An Antibody Fv Against a DUF1579 Domain-Containing Protein from Phenylobacterium: A Worked Example

The target is a DUF1579 domain-containing protein from an unclassified Phenylobacterium. The binder is an antibody Fv, a heavy-chain variable domain paired with a light-chain variable domain.

Target sequence: MRKIHAFSGAAVAAVFLLTASAASAQAAPAASCQADPNFRLQDFSVGTWDVYNKDKRTAEAKLEWALNGCTIVETWTPADPASKGHGMGHFTYSKLLKSWHYFWVSDTGSTTYFKGELIKPGEMRYVTTARTASGGERLRHWTLFAQPDGGVRELSLATEDGGKTWVTEYDLYWRKKK

Starting Fv, heavy chain and light chain: VH: QVQLQESGPGLVKPSETLSLTCTVSGGSISSGYDYWGWIRQPPGKGLEWIGSIYYGEDTDYNPSLKSRVTISVDTSKNQFSLKMNSMTAADTAVYYCARGRYDEFLADFGVNLEEFDYWGQGTLVTVSS VL: QSALTQPPSVSGAPGQRVAISCTGSSADVLKYSYVHWYQQLPRTAPKLLIYGDDKRHSGVPDRFSGSQSGTSASLVITGLQPEDEADYFCQSRISGTGYLVFGTGTKVTVL

Backbone model:
């Protein structure tokens, strides 16, 4: 079956033409993503941040709302000039899928997709998998935690044995850039 | 589990070219999730990194050796190799191949760590006439 | 002139604590880098002990610990055992470059 939108659009247009003499109900303003609680779950991550691994600043992270609060756009700038690429990411809630999504792209062309969920207020967990050299699976739990001092903790945990053992890949702290 | 084994001549004449091969088993050299290194140790001395090769065949070399070193991959044999030109007595050492984990996501955040978690047994190369 | 310098030797009695330093030749060497530690028993290949400054490799006892602060890193062995007698090497990437470097090495002697 062709996905031709013509009948949906034509049917809507024909209905509106037939009712044009009745004042068409003004379309209610689309509900703002800012008003939907599902889009507010990661507001704590928005800002410009100095990123630390313990006492070492490793990057600047800039997270900004875009599209009327429907997506967070991330820009990541490594502190080490020899580090691989500057990168960008998008965090968004999908109304259709009822889940959060994170897509990351770097200037080396690397990409990573995560599916995310709220664990509890202030804790957003993103999950992805990768293949290992042996052909197995590496499952990553990438979690952002709101911190009491207004910072953000970024924790990456991974398992290659189906969750029997987990290793910390990194544990970063975001401090608000002054 | 990944295992590595060095192979090649144990004796090389001065000015000649050393060729060593590392055979990888228990994993794929072309998977895109590891990097592969050569490290040497002169008898009774410390470790010296020679160079590493990544998936996609990007390489990094020790600057003091770069002019005479080539590291390459043969994916059909699941091997990587070291070629070192113009050998001298100072190049007499045990040569190790080693594996490190490479993760593009971690590298992008400056947390790819460049450690070597698996090593071959090493092969002694003597440069002597 | 290694970019990472270690003391040539340290010693301790069984059960004691020893610490091994790994110092960059300048303030920039370790600025953005992580330090890894290797144990090398006589006539064997090096074995990874600690990676990412402070993470123990699989199977490494918890009496081994690592840390990094500023321009220097440290490996600490508590509860020293006779089998800990070995050579120990730190290793890192020189910050601002793609180049790896091993420290000068430390012989640990158990008295």
């Amino acid at each position: 079956m062709r996905k031709i939108h013509a009948f949906s659009g034509a049917a809507v247009a024909a209905v509106f033409l037939l009712t044009a003499s009745a004042a068409s109900a003004q379309a209610a303003p689309a509900a703002s993503c800012q008003a939907d609680p599902n889009f507010r779950l990661q507001d704590f991550s928005v800002g410009t941040w100095d990123v630390y691994n313990k006492d070492k600043r490793t990057a600047e992270a800039k997270l900004e709302w875009a599209l009327n609060g429907c997506t967070i756009v991330e820009t990541w700038t490594p502190a080490d000039p020899a580090s691989k690429g500057h990168g960008m990411g998008h965090f968004t809630y999908s109304k259709l899928l009822k889940s959060w999504h994170y897509f990351w792209v770097s200037d080396t062309g690397s990409t990573t997709y995560f599916k995310g969920e709220l664990i509890k207020p202030g804790e957003m967990r993103y999950v992805t998998t990768a293949r290992t050299a042996s052909g197995g699976e590496r499952l990553r739990h990438w979690t952002l935690f709101a911190q009491p001092d207004g910072g953000v903790r970024e924790l990456s945990l991974a398992t290659e044995d189906g969750g029997k053992t987990w290793v910390t890949e990194y544990d970063l702290y975001w401090r608000k850039k002054k | 589990q990944v295992q590595l084994q060095e192979s090649g001549p144990g004796l090389v004449k001065p000015s000649e070219t050393l060729s060593l091969t590392c055979t990888v088993s228990g994993g794929s050299i072309s998977s895109g999730y590891d990097y592969w290194g050569w490290i040497r140790q002169p008898p009774g001395k410390g470790l010296e990194w020679i160079g590493s090769i990544y998936y996609g065949e990007d390489t990094d070399y020790n600057p003091s050796l770069k002019s005479r070193v080539t590291i390459s991959v043969d994916t059909s044999k699941n091997q990587f190799s070291l070629k070192m030109n113009s050998m001298t007595a100072a190049d007499t050492a045990v040569y190790y191949c080693a594996r490190g984990r490479y993760d593009e996501f971690l590298a992008d955040f400056g947390v790819n760590l460049e450690e070597f978690d698996y090593w071959g047994q090493g092969t002694l190369v003597t440069v002597s006439s | 002139q290694s970019a990472l310098t270690q003391p040539p030797s340290v010693s301790g009695a069984p059960g004691q604590r020893v610490a091994i330093s790994c110092t960059g030749s300048s303030a920039d060497v370790l600025k953005y880098s992580y330090v890894h530690w290797y144990q090398q028993l006589p006539r064997t290949a090096p074995k990874l002990l600690i990676y990412g400054d402070d993470k123990r490799h699989s199977g490494v006892p918890d009496r081994f610990s690592g840390s990094q602060s500023g321009t220097s890193a440290s490996l600490v062995i508590t509860g020293l055992q006779p089998e800990d007698e070995a050579d120990y090497f730190c290793q890192s990437r020189i910050s601002g470059t793609g180049y790896l470097v091993f420290g000068t090495g430390t012989k640990v002697t158990v008295l």

Residues are numbered sequentially along each chain as shown, not by an antibody numbering scheme. Nothing here is measured in a laboratory: the structures are computed, and each effect is called from a prediction model's own score for the interface.

The site on the target is a sheet of strands flanked by loops. The strands offer aromatic residues, among them target W76, W104, F114, W142 and Y170, with charged residues such as target R140 and E169 close by. The loops bring target K54, D80 and K84. In the starting model, heavy-chain CDR-H3 covers the strands: F105 and F109 lie against the aromatics, D103 forms a salt bridge with target R140, and D108 hydrogen-bonds to target W104, S106 and S110. Heavy-chain Y33, in CDR-H1, rests on target R131 and T132. The light chain covers the loop side, where its R93 pairs with target D80 and its D54 with target K54.

The first candidate combines heavy-chain Y33F, in CDR-H1, with light-chain L30A, in CDR-L1. It is predicted to impair binding severely, so the starting design remains the current lead. Heavy-chain F33 still sits against target R131, but exchanges T132 for A130. On the light chain, residue 30 loses its backbone hydrogen bond to target K56, S33 loses a similar bond, and Y32 comes away from target A79 and D80. The broad loss of light-chain contacts may explain much of the drop, though the paired edits cannot be separated.

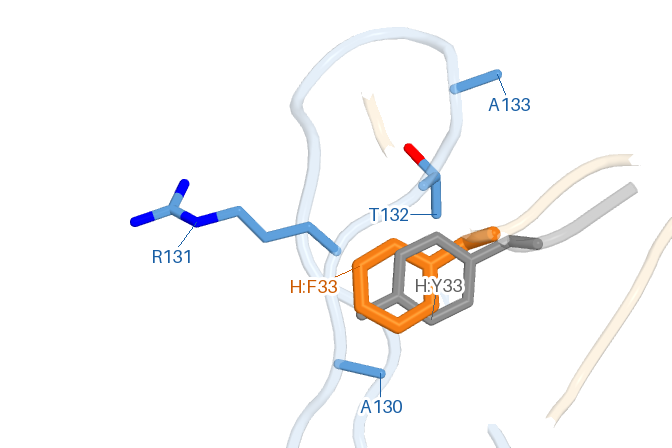
Heavy-chain Y33F near target A130, R131, T132 and A133, with the old side chain in gray, the new one in orange and target residues in blue. Only one of the repeated predictions is pictured each time, with dashes for its possible hydrogen bonds; only those that persist from model to model count as bonds in the text.

The next candidate carries heavy-chain F109M, in CDR-H3, and light-chain G98R, in CDR-L3. It ranks better than the starting design and becomes the current lead, with both edits carried forward. Heavy-chain F109 lies against target W76 and W104; M109 keeps both and adds Y170. Light-chain G98 has no steady contact, and R98 only grazes target A82. Methionine's flexible, nonpolar side chain may suit this aromatic patch, but the contacts do not show how much either edit contributes.

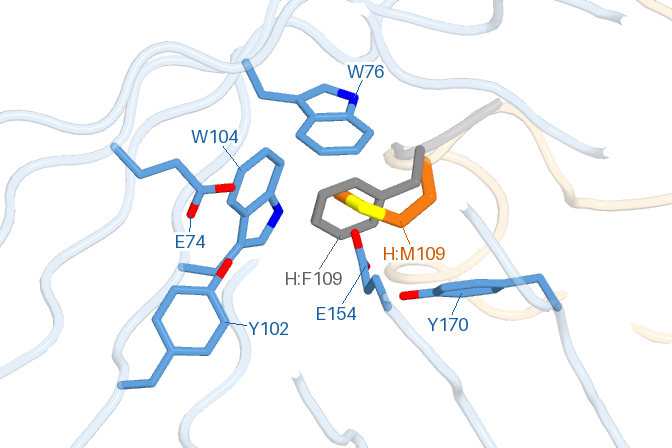
Heavy-chain F109M near target E74, W76, Y102, W104, E154 and Y170.

Light-chain S95D, also in CDR-L3, is tried alone on that lead. It is predicted to be damaging, and the lead is unchanged. Light-chain S95 is a small, neutral residue at the edge of target D80. Aspartate puts a second negative charge beside that acid, and repulsion between the two is the likely reason for the lower rank.

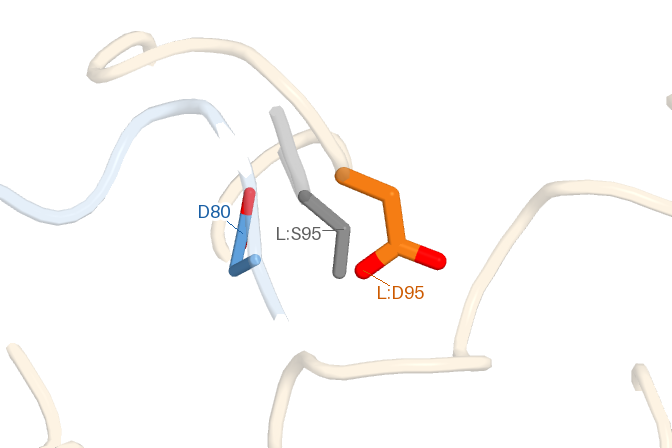
Light-chain S95D near target D80.

Another candidate pairs two CDR-H3 edits, heavy-chain R101G and M109F, the second restoring the starting residue. It is predicted to be tolerated, ranking about level with the current lead, which stays in place. Heavy-chain R101 sits near target R138, a residue of the same charge, and G101 touches nothing steadily. F109 keeps target W76 and W104 but gives up Y170. One reading is that either nonpolar side chain serves at 109, although removing the arginine could be masking a small cost.

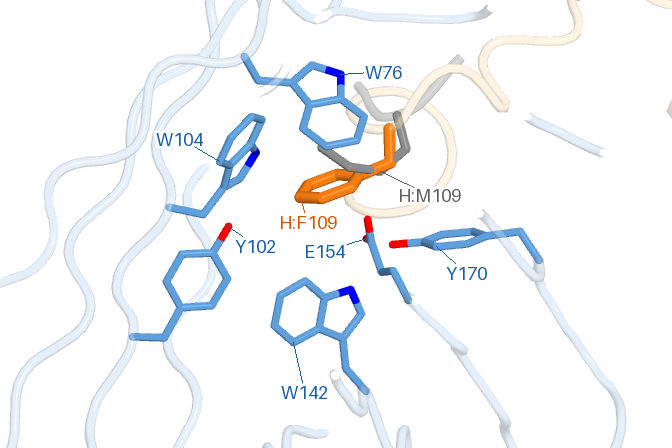
Heavy-chain M109F near target W76, Y102, W104, W142, E154 and Y170.

Heavy-chain M109F returns in the next candidate, this time with light-chain S95D. The pair ranks worse than the current lead and is not adopted. Heavy-chain F109 again loses target Y170, and light-chain D95 again faces target D80. Elsewhere, heavy-chain S28 loses a backbone-to-backbone hydrogen bond with target A133, and F105 moves off W104. Repulsion at D80 is the simplest explanation, since S95D is also unfavorable by itself, but a share from M109F cannot be excluded.

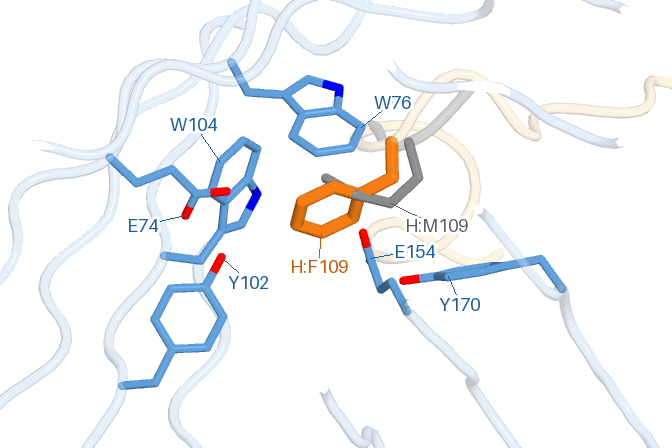
Heavy-chain M109F, from the candidate that also carries light-chain S95D, near target E74, W76, Y102, W104, E154 and Y170.

Heavy-chain S31R, in CDR-H1, is then combined with light-chain Y34K, in CDR-L1. Together they are predicted to destabilize the complex, and the current lead holds. Heavy-chain residue 31 touches target A133 only lightly before and after. Light-chain Y34 hydrogen-bonds to target N53 and lies against it, whereas K34 has only a slight contact there. Both edits add a positive charge without gaining an acidic partner, which may be part of the cost; the two effects are not separated.

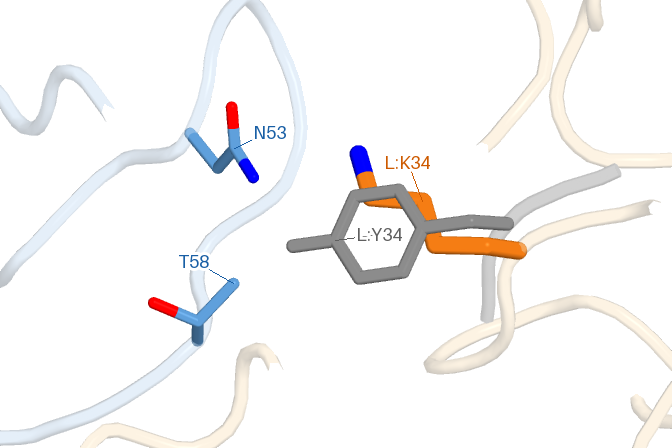
Light-chain Y34K near target N53 and T58.

Heavy-chain V111H changes a residue near the end of CDR-H3. It leaves the predicted ranking about where it was, so valine stays in the lead. Heavy-chain V111 rests on target Y170, and H111 does the same while also reaching L172. The extra contact brings no visible gain, perhaps because a polar ring has little to offer a nonpolar leucine.

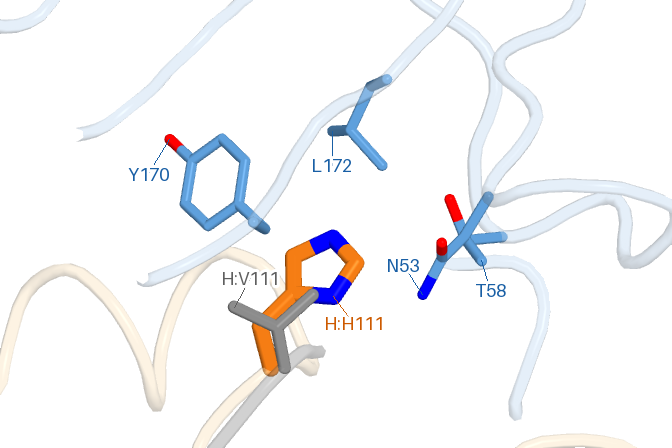
Heavy-chain V111H near target N53, T58, Y170 and L172.

Heavy-chain Y33W puts a larger aromatic residue at the CDR-H1 position. The model sees no clear difference from the current lead, and the edit is not carried forward. Heavy-chain Y33 lies against target R131 and T132. W33 spreads over A130, R131, T132 and A133, and its side chain hydrogen-bonds to the backbone of R131. This is a longer list of contacts without a better rank, and the contacts alone do not say why.

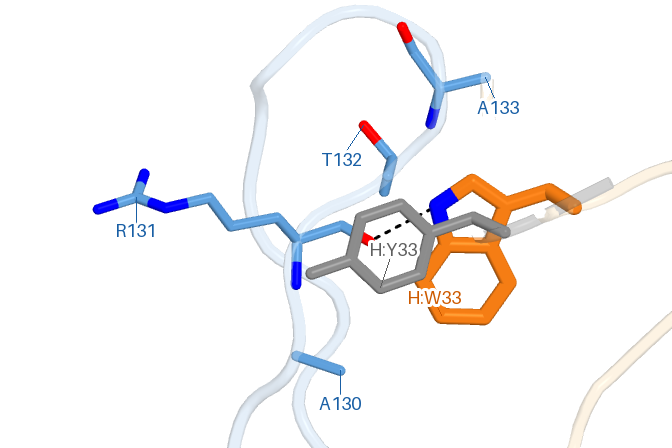
Heavy-chain Y33W near target A130, R131, T132 and A133.

The next candidate joins heavy-chain G26Q, in CDR-H1, to heavy-chain D108S, in CDR-H3. It is predicted to be neutral overall, and the lead does not change. Heavy-chain residue 26 has only a marginal contact with target S134 in either form. D108 hydrogen-bonds to target W104, S106 and S110. S108 keeps the bond to W104, adds one from its own backbone to W76, and sits against G85. Serine is smaller but still polar, so the new hydrogen bond may make up for those lost.

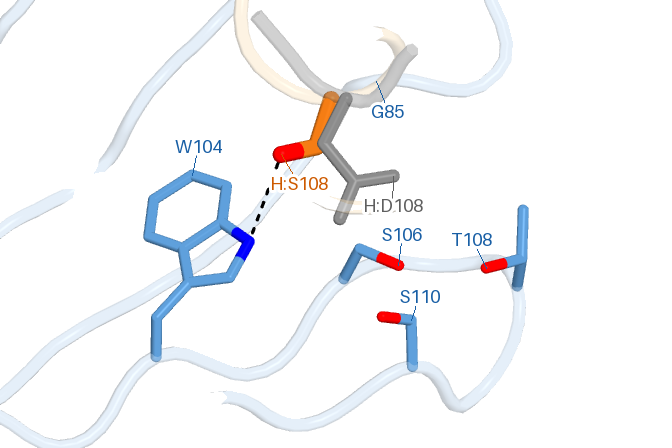
Heavy-chain D108S near target G85, W104, S106, T108 and S110.

Heavy-chain F105R replaces an aromatic residue in CDR-H3 with a long, positively charged one. It is predicted to improve binding and becomes the current lead, now carrying heavy-chain F105R and F109M with light-chain G98R. The contacts do not explain the gain. Heavy-chain F105 touches target W104, F114, R140, W142 and Y170, while R105 keeps only F114 and R140, the latter of its own charge. Heavy-chain S28 also loses its bond to target A133, and D108 its bond to S106. Light-chain R98 now lies along target K84, despite their matching charges.

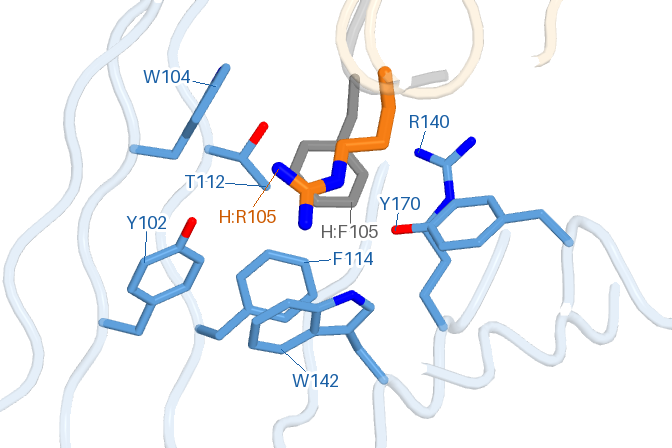
Heavy-chain F105R near target Y102, W104, T112, F114, R140, W142 and Y170.

On this new lead, light-chain Y34L, in CDR-L1, is tested with light-chain R93K, in CDR-L3. The pair ranks about the same, and the lead keeps its tyrosine and arginine. Light-chain Y34 hydrogen-bonds to target N53, and L34 has no steady contact. K93 preserves the salt bridge to target D80, as expected of another positively charged residue. Heavy-chain M109 also moves off target W104. That conserved charge pairing may help the candidate absorb the other losses.

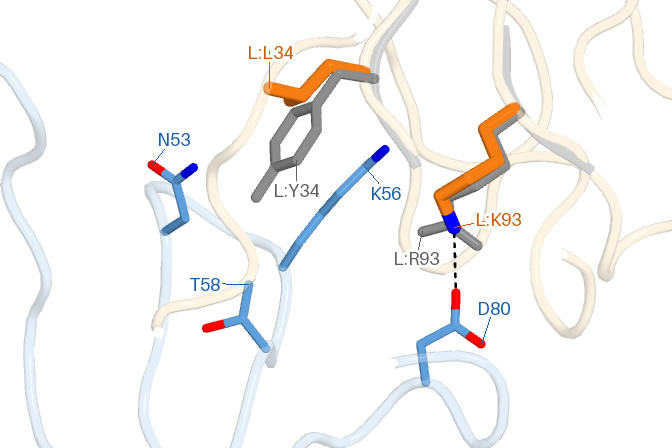
Light-chain Y34L and R93K near target N53, K56, T58 and D80.

Heavy-chain R105E reverses the charge at the CDR-H3 position. It is predicted to impair binding, so R105 stays. At first sight glutamate looks well placed: E105 forms a salt bridge with target R140 and a hydrogen bond to T112. It also comes close to target E169, another acid, and loses contact with F114. Repulsion from E169 may outweigh the new pairing.

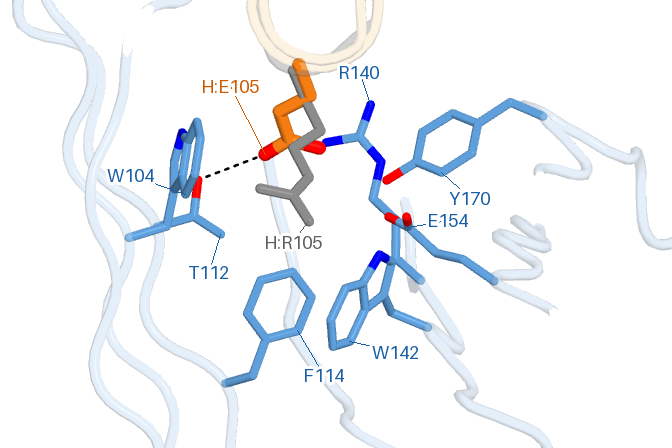
Heavy-chain R105E near target W104, T112, F114, R140, W142, E154 and Y170.

Light-chain K55Q, in CDR-L2, removes a positive charge. It makes no appreciable difference to the predicted ranking, and the current lead is kept. Light-chain K55 sits near target K54, which has the same charge, while Q55 has no steady contact. Any relief from repulsion is probably small at so loosely engaged a position.

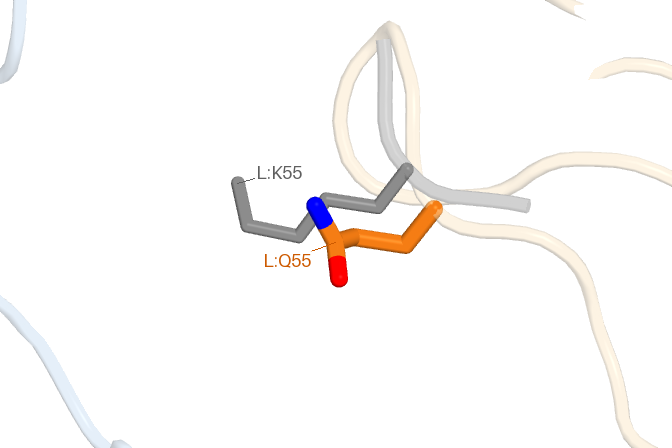
Light-chain K55Q, with no target residue close enough to be drawn.

Heavy-chain Y33G, in CDR-H1, is combined with light-chain L30Y, in CDR-L1. The candidate ranks level with the current lead and does not replace it. Heavy-chain Y33 sits against target R131, T132 and A133 and hydrogen-bonds to the backbone of R131; G33, with no side chain, loses all of this. Light-chain L30 scarcely meets target K56, whereas Y30 makes a backbone hydrogen bond to it. Heavy-chain R105 also gains a salt bridge with target E154. These gains may offset the loss at 33, but the pairing leaves that unproven.

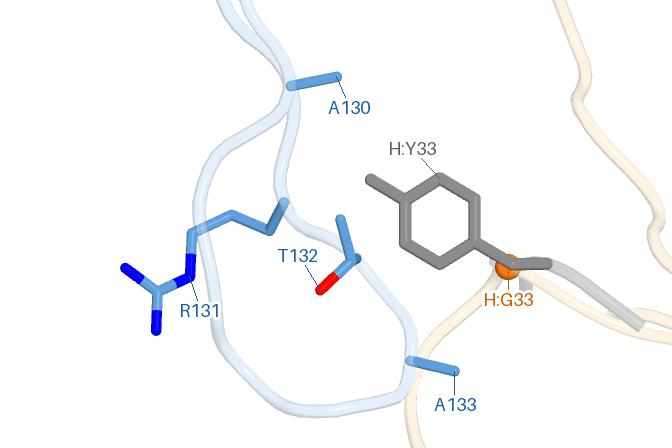
Heavy-chain Y33G near target A130, R131, T132 and A133.

The best design overall is therefore the lead set by heavy-chain F105R. It differs from the starting Fv by heavy-chain F105R and F109M and light-chain G98R, and is predicted to bind far better than that start.

Final Fv, heavy chain and light chain: VH: QVQLQESGPGLVKPSETLSLTCTVSGGSISSGYDYWGWIRQPPGKGLEWIGSIYYGEDTDYNPSLKSRVTISVDTSKNQFSLKMNSMTAADTAVYYCARGRYDERLADMGVNLEEFDYWGQGTLVTVSS VL: QSALTQPPSVSGAPGQRVAISCTGSSADVLKYSYVHWYQQLPRTAPKLLIYGDDKRHSGVPDRFSGSQSGTSASLVITGLQPEDEADYFCQSRISGTRYLVFGTGTKVTVL

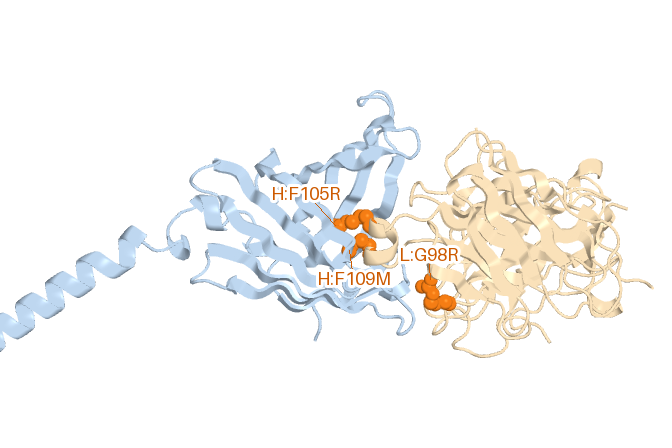
The whole final complex, with the target in pale blue, the binder in pale orange and the side chains that differ from the start as orange spheres.

What the predictions favor is a CDR-H3 that matches the strands residue by residue. At heavy-chain 109, a nonpolar side chain suits target W76 and W104; methionine is in the best design, but phenylalanine may do nearly as well. At heavy-chain 105, arginine ranks above phenylalanine and glutamate, and an acid is best avoided near target E169. Heavy-chain D103 keeps its salt bridge with target R140 in the final model, though no edit tests it. At 108 a small polar residue seems sufficient, and at 111 either valine or histidine is accepted.

On the loop side, light-chain 93 calls for a positive charge to pair with target D80, and arginine and lysine both supply it. Light-chain 95 should not be acidic, because it faces that same aspartate. Arginine at light-chain 98 belongs to the best design, but its own share of the gain is unknown. At light-chain 34, tyrosine and leucine are both compatible with a good rank, while lysine is doubtful, having been tried only alongside heavy-chain S31R. Light-chain 30 appears to help when its backbone bonds to target K56, and alanine there is suspect.

Heavy-chain 33 is more permissive than its contacts suggest: tryptophan is accepted, and so is glycine when light-chain L30Y accompanies it. The poor showing of phenylalanine came together with light-chain L30A, so it should not be blamed on position 33 alone. The wider lesson is that counting contacts is a weak guide here, whereas placing like charges together, above all acid against acid, is the clearest thing to avoid.